User: The target is ubiquitinyl hydrolase 1 from Strongyloidea, possibly just one domain of it, and the binder is a nanobody. How does the starting design sit on it?

Target: MVVWFDGRLPVERIRFENLSAVIVNVPTCNYIPLWKGRHWYTILRQETGRFFNLDSKLNQPEEITDIVQYCRNLLSRTQDANQLFLVGKGDPSSFLHPE

Starting nanobody: EVQLVESGGGLVQPGGSLRLSCAASGRTDSIGLMAWFRQAPGQEREFVAGIILSTGLPLYADSVRGRFTNSRDNSKNTLYLQMNSLRAEDTAVYYCAAERPGELLVIDSASGYDYWGQGTLVTVSS

This is the structural model for those sequences.
């Protein structure tokens, strides 16, 4: 199940423990964000609860030790219009904290 | 409240083209994603295309990819659906929909959308 996260919500609403992955859309380079210049990559959650950035631009997968702060930083760059898509097996309502 | 008004439906021959418009009004500054759905008689509403308003990033159902183009004008309050290479199977009432801000959205599920237009009929027939 893949769902779009409205990035105007606080990232703290996300129940990262219930996700299998986070799909990220960012600008390809330092230009103003345009849909033509967008890059997709995946952050994988391993069964251990550790998150790994699988961006093809990296030489090797890199661990993200604080997934909440990582995603907050992405969304705080509002001019980039970064997008998060949440991936999990359960009902989409389980991907957010109730409040 | 958000109001959505579709226009541009009509009768067209197979292989033809139509351009649908969806005008959004009201508290539109909080909408993050708009979409087109369609419903043929006796069928459930089916996702056709969407657009993330902050980027203009278009999303398409597999059945229309390559034939339909989703876009918006400079105001960001009007969504267009350019439909090319129309087939009889595209005959349906086409609805414009918008998500409620601050929600998760299963993009291709009608239940994720709170605001709907009244629809515009597209008939593809010889």
């Amino acid at each position: 199940m893949v769902v779009w996260f409205d990035g105007r919500l606080p990232v703290e609403r996300i129940r990262f423990e219930n996700l299998s992955a986070v799909i990220v859309n960012v600008p390809t380079c330092n230009y103003i964000p345009l849909w033509k210049g967008r890059h997709w990559y995946t952050i994988l959650r391993q069964e251990t609860g550790r998150f790994f950035n699988l961006d093809s631009k990296l030489n090797q997968p890199e661990e993200i030790t604080d997934i909440v702060q990582y995603c907050r930083n992405l969304l705080s760059r509002t001019q980039d219009a970064n997008q998060l898509f949440l991936v999990g097996k359960g009902d989409p309502s389980s991907f957010l904290h109730p409040e | 409240e958000v109001q959505l008004v579709e226009s541009g439906g009509g009768l067209v021959q197979p292989g033809g083209s139509l351009r649908l418009s969806c005008a959004a009004s009201g508290r539109t500054d909080s909408i993050g994603l708009m979409a087109w759905f369609r419903q043929a008689p006796g069928q459930e509403r089916e996702f056709v295309a969407g657009i993330i308003l902050s980027t203009g990033l278009p999303l398409y159902a597999d059945s229309v990819r390559g034939r339909f183009t989703n876009s918006r004008d400079n105001s960001k309050n009007t969504l267009y659906l350019q439909m090319n290479s129309l087939r009889a199977e595209d005959t349906a009432v086409y609805y414009c929909a918008a998500e409620r801000p601050g929600e998760l959205l299963v993009i291709d599920s009608a239940s994720g959308y709170d605001y709907w237009g009244q629809g515009t009929l597209v008939t593809v027939s010889s």

Expert: It has no reliable predicted pose. All structures and outcomes here are computed, not measured. Numbering is sequential along each chain, with no antibody scheme, and each round is compared with the parent, the best design so far.

User: What happens to binding if we go with G32P?

Expert: Predicted binding improves greatly, and this becomes the parent. A pose emerges, yet the binder's P32, in CDR1, makes no lasting target contact. Proline may help by stiffening the loop, but the contacts don't explain the gain.

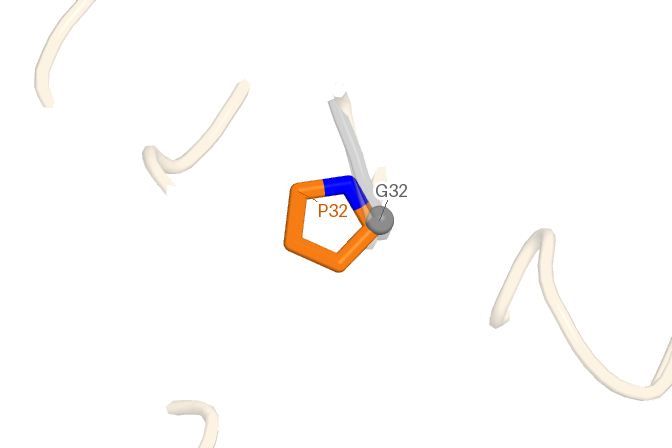
G32P, with the old binder laid onto the new pose and no target residue near enough to draw; close-ups show old side chains in gray, new ones in orange and target residues in blue. Each close-up shows one of several predicted models, with close polar atoms joined by dashes; the text goes by what most predictions agree on, which may be fewer bonds.

User: Are P101Y, E103P and S111K likely to make the binder stickier?

Expert: Yes, likely stickier, and all three CDR3 mutations carry forward. Y101 hydrogen-bonds to the target's D6, where proline made no steady contact. The old E103 formed a salt bridge with the target's R13 but also sat near its negatively charged E99. P103 gives up both, along with packing on L9, keeps packing on L96 and adds a backbone hydrogen bond with D6. K111 loses serine's faint touch on the target's M1, while the binder's T55 gains packing on W35. The bonds to D6 plausibly help, though no mutation can be credited alone.

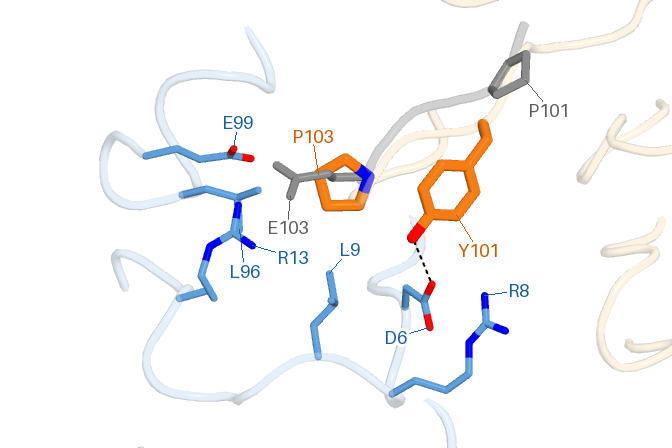
E103P and P101Y, with the target's D6, R8, L9, R13, L96 and E99.

User: Do G56S and D108Y do anything to binding at all?

Expert: Not really; the prediction is neutral and the parent stays. S56, in CDR2, keeps glycine's backbone hydrogen bond to the target's W35. Y108 still packs on the target's V2 but loses aspartate's bond to that backbone and its contact with M1. The binder's V106 and I107 also shed some packing, at no evident net cost.

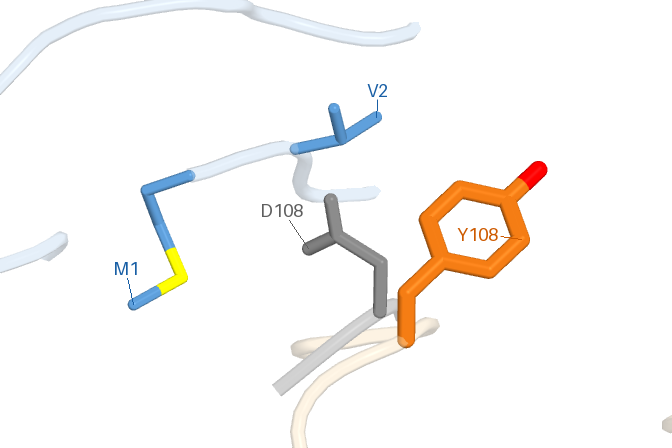
D108Y, with the target's M1 and V2.

User: What happens with I52Y and P103D?

Expert: Predicted binding gets much weaker, with no dependable pose, so both are dropped. In the parent, I52 packs on the target's W4, and P103 bonds to D6 and rests on L96. Tyrosine may crowd W4, or aspartate may be repelled by D6; this round can't separate the two.

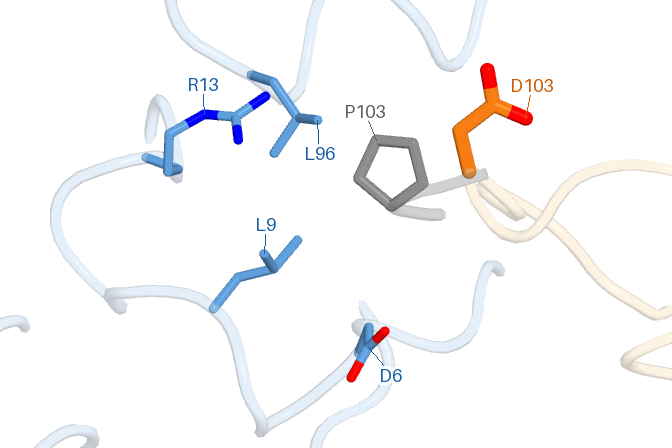
P103D, with the variant laid onto the earlier pose beside the target's D6, L9, R13 and L96.

User: Are T55I, L104G and G112A likely to make it stickier?

Expert: No, likely far less sticky, so the parent stands. L104 lies against a hydrophobic patch formed by the target's V3, F5, P92, F95 and L96, whereas glycine only grazes V3, W4 and L96. I55 trades threonine's hydrogen bond and packing on the target's W35 for packing on Q83, and the binder's G56, L57 and P58 each lose a contact too. Position 112 has no steady contact either way. Either the emptied patch or the loosened CDR2 could be responsible.

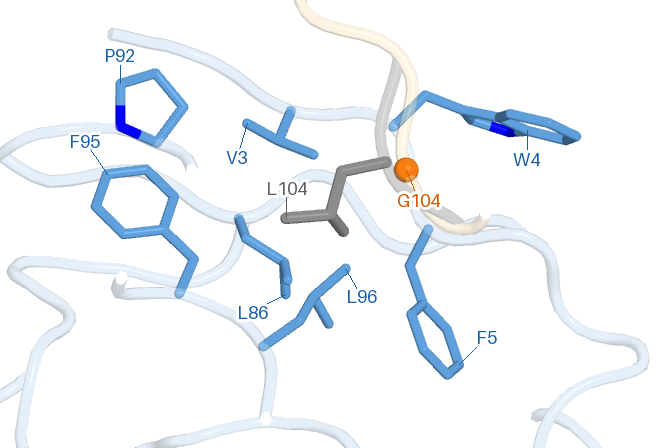
L104G, with the target's V3, W4, F5, L86, P92, F95 and L96.

User: Do I52W, L59W and L105W do anything to binding?

Expert: Yes, they weaken it sharply in the prediction, leaving no trustworthy pose, and none is kept. The parent's I52 and L105 both pack on the target's W4, L105 also pairs backbones with it, and L59 lies on the target's W40 and F85. Tryptophan is hydrophobic too, but probably too bulky for at least one of these places.

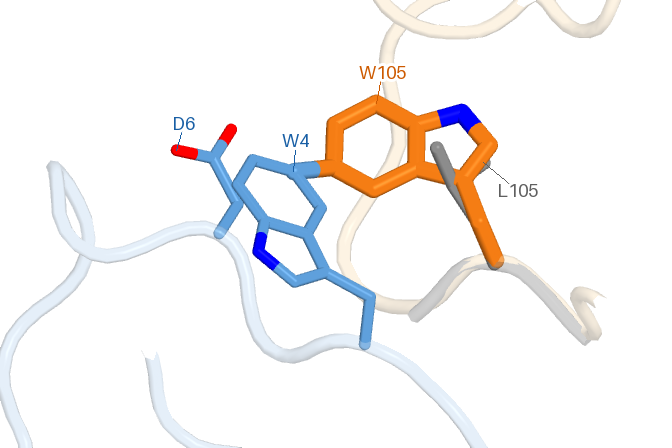
L105W, with the target's W4 and D6.

User: What happens if we go with E99Q in the binder?

Expert: Binding is predicted to get weaker, so the glutamate stays. Neither residue holds a contact with the target, so the interface offers no explanation. The charge might help shape CDR3, but that is a guess.

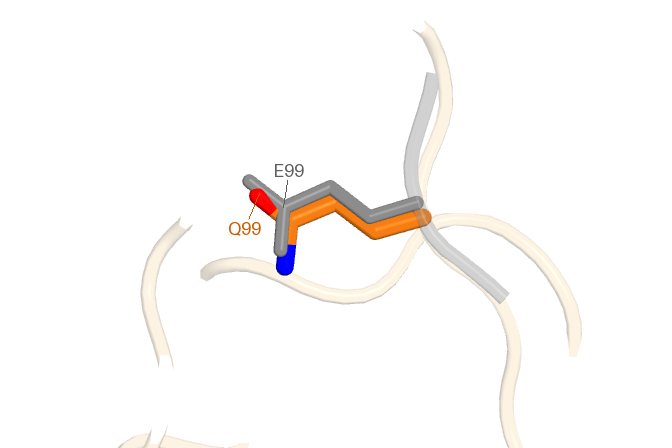
The binder's E99Q, with no target residue near enough to draw.

User: Is L104G alone likely to make it stickier?

Expert: No, likely far less sticky, and it is discarded. Leucine's packing on the target's V3, F5, P92, F95 and L96 again shrinks to a few glancing touches. The binder's T55 also loses its bond to W35, while V106 and I107 lose packing on M1 and V3. This mutation suffices for a large loss, which suggests that the leucine anchors the loop by burying its side chain.

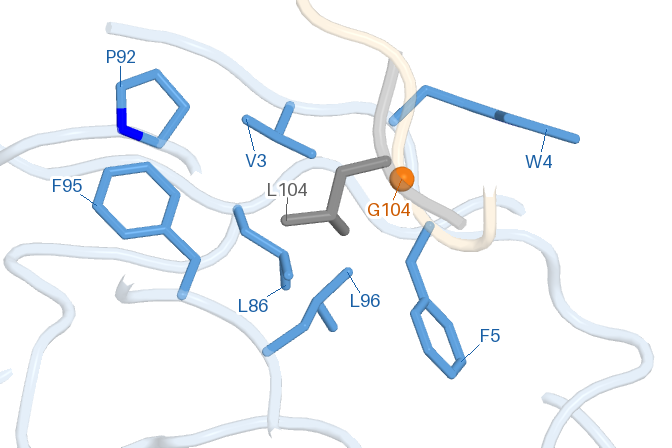
L104G on its own, with the target's V3, W4, F5, L86, P92, F95 and L96.

User: Do P32G and G102S do anything at all?

Expert: Yes, they strengthen predicted binding, giving a new parent. Position 32 returns to glycine, still without steady contact, so the proline is dispensable in this background. S102 brushes the target's W4, where glycine had no lasting contact. Nearby, Y101 gains packing on the target's D6, and P103 shifts from L96 to L9. Serine may settle CDR3, but neither mutation is tested alone.

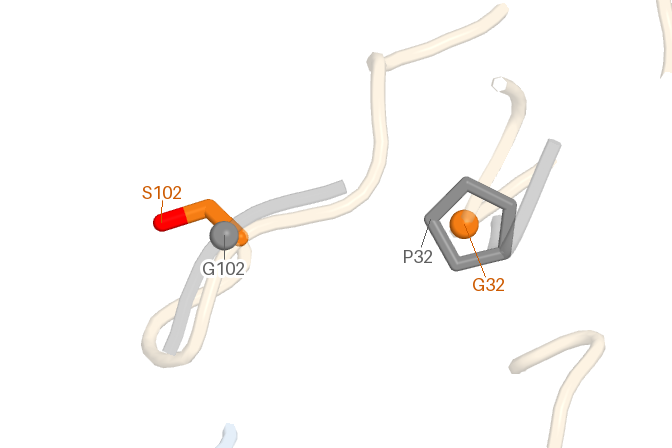
G102S and P32G, with no target residue near enough to draw.

User: What happens with D108Q?

Expert: Nothing really; predicted binding is roughly unchanged, and the parent stays. Glutamine loses aspartate's hydrogen bond and packing on the target's V2, while the binder's V106 and I107 come off P92 and V2. As with tyrosine here, the bond seems expendable.

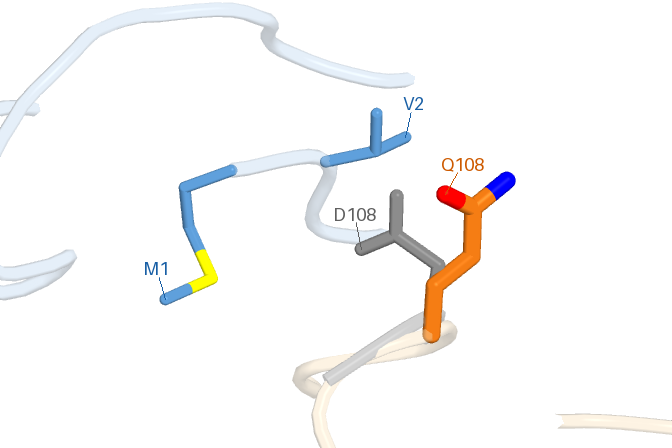
D108Q, with the target's M1 and V2.

User: Are I52G, Y101R and L105N likely to make it stickier?

Expert: No, likely less sticky, so none carries forward. G52 hardly reaches the target's W4, and N105 keeps its backbone bond to W4 but loses leucine's packing. R101 gives up tyrosine's contacts with D6 and puts a positive charge near the target's R8. The binder's L33, T55 and L57 pick up packing on W4, while G56 and V106 lose contacts with W35 and P92. Poorer cover of W4 or charge repulsion could each contribute.

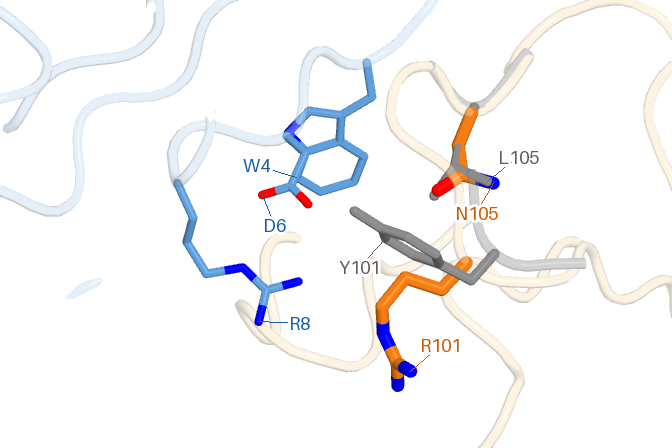
L105N and Y101R, with the target's W4, D6 and R8.

User: Do L57K and L105F do anything to binding?

Expert: Yes, they greatly weaken it in the model, which finds no convincing pose, and both are dropped. The parent's L57 packs on the target's W35, Q83 and F85, a largely aromatic setting that may suit a charge poorly. F105, like the earlier tryptophan, may be too large beside the target's W4. Either could be the cause.

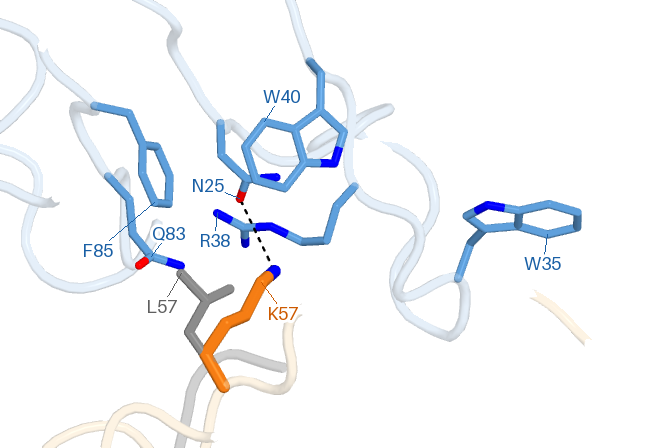
L57K, with the target's N25, W35, R38, W40, Q83 and F85.

User: What happens if we go with I52M, V106W and D108Y?

Expert: Predicted binding gets weaker, and the parent is retained. M52 still packs on the target's W4, and W106 on M1 and P92. Y108 keeps packing on V2 but loses the hydrogen bond, and the binder's I107 loses its V2 packing. Since D108Y was part of a neutral round, a poorer fit at 52 or 106 seems likelier, though the contacts hardly show it.

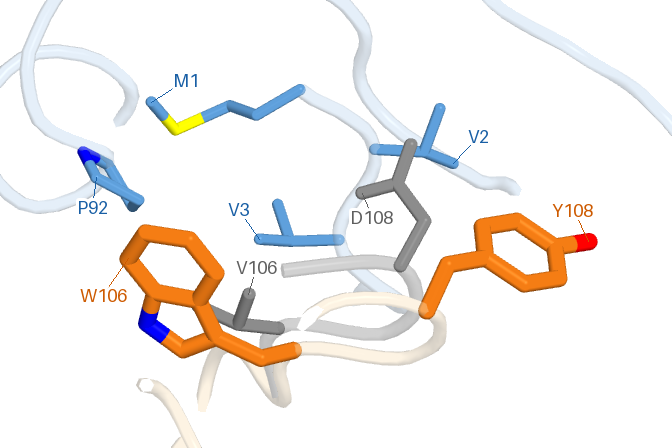
V106W and D108Y, with the target's M1, V2, V3 and P92.

User: Are T55N, G56F and L57A likely to make it stickier?

Expert: No, likely unchanged, so the parent stays. N55 keeps threonine's backbone bond and packing on the target's W35 and adds a hydrogen bond to Q83. F56 loses glycine's bond and only skims W35, while A57 holds W35 but no longer reaches Q83 or F85. Gains may offset losses, or this stretch may simply be tolerant.

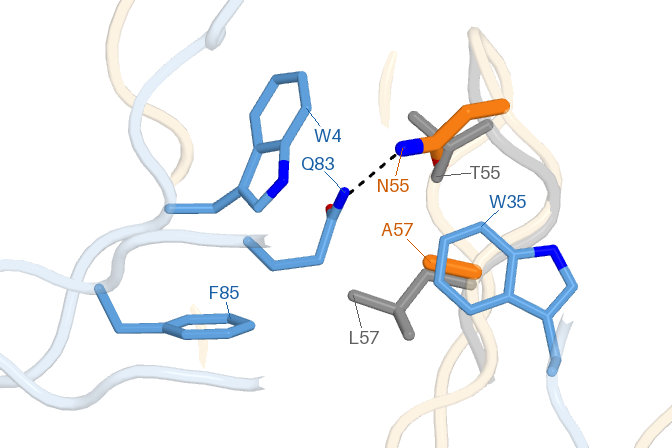
T55N and L57A, with the target's W4, W35, Q83 and F85.

User: Do G56R, L104F and I107N do anything at all?

Expert: Yes, they weaken predicted binding greatly and change the pose, so all are discarded. R56 loses the bond to the target's W35. F104 leaves the hydrophobic patch for the target's V26, T28, H39 and K57. I107 pairs backbones with V2 and packs on V2, V3, W4 and F85, whereas N107 rests on the target's R77. Disturbing two hydrophobic anchors together may dislodge the loop, though no single mutation can be blamed.

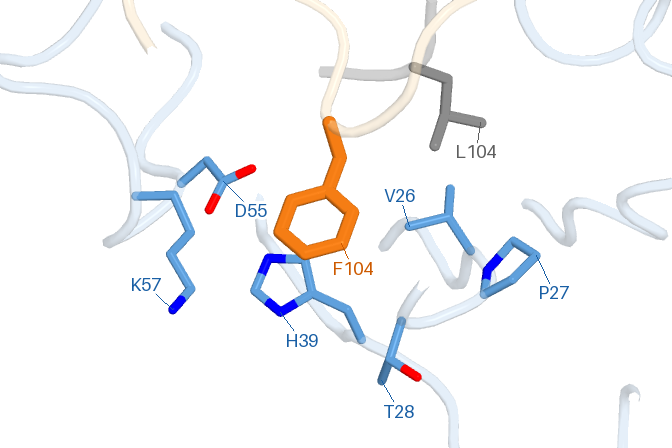
L104F, with the old binder laid onto the new pose beside the target's V26, P27, T28, H39, D55 and K57.

User: What happens with Y101R alone?

Expert: Predicted binding is roughly unchanged, and tyrosine stays. Arginine loses the hydrogen bond and packing on the target's D6 and forms no steady replacement. Those contacts therefore seem optional, and the earlier loss involving Y101R more likely owes something to I52G or L105N.

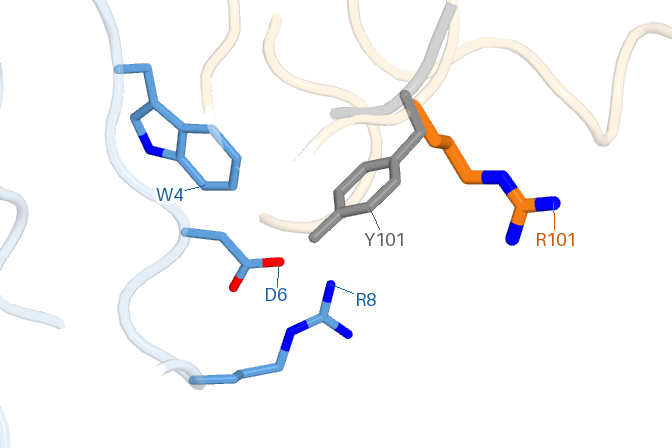
Y101R, with the target's W4, D6 and R8.

User: Which design is best overall?

Expert: The one from round nine, which differs from the start by P101Y, G102S, E103P and S111K. It has a confident modelled interface and is predicted to bind far better than the starting design.

Final nanobody: EVQLVESGGGLVQPGGSLRLSCAASGRTDSIGLMAWFRQAPGQEREFVAGIILSTGLPLYADSVRGRFTNSRDNSKNTLYLQMNSLRAEDTAVYYCAAERYSPLLVIDSAKGYDYWGQGTLVTVSS

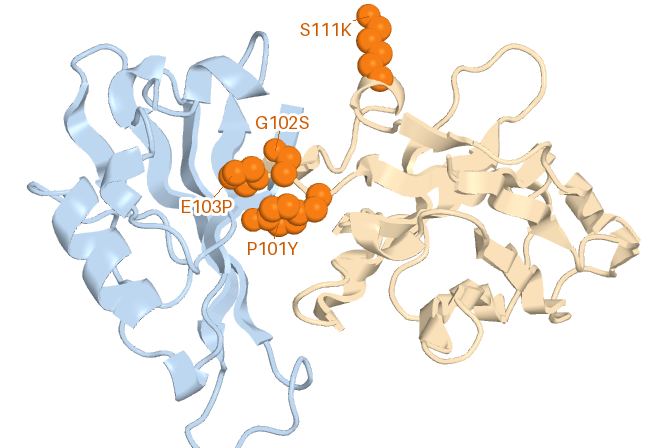
The whole final complex, with the target pale blue, the binder pale orange and side chains that differ from the start as orange spheres.

User: What does this target want from a binder?

Expert: The predictions favor a CDR3 that runs along the target's first strand, with backbone bonds from P103, L105 and I107 to the target's D6, W4 and V2. Medium-sized hydrophobic side chains fill in around it. The clearest need is the binder's L104, against the target's V3, F5, P92 and L96. With less direct evidence, the predictions also favor I52 and L105 on the target's W4, V106 on M1 and P92, and I107 on V2, V3, W4 and F85.

CDR2 supplies a second patch, with residues 55 to 58 on the target's W35 and L59 on W40 and F85. The binder's positions 55 to 57 accept some changes, as do 101 and 108, whose side-chain hydrogen bonds appear dispensable.

The predictions argue against glycine at 104 and against E99Q in the binder, each harmful alone. From combined mutations only, they also caution against large aromatics at 52, 59 and 104 to 106, glycine or methionine at 52, asparagine at 105 or 107, and new charges at 56, 57 or 103.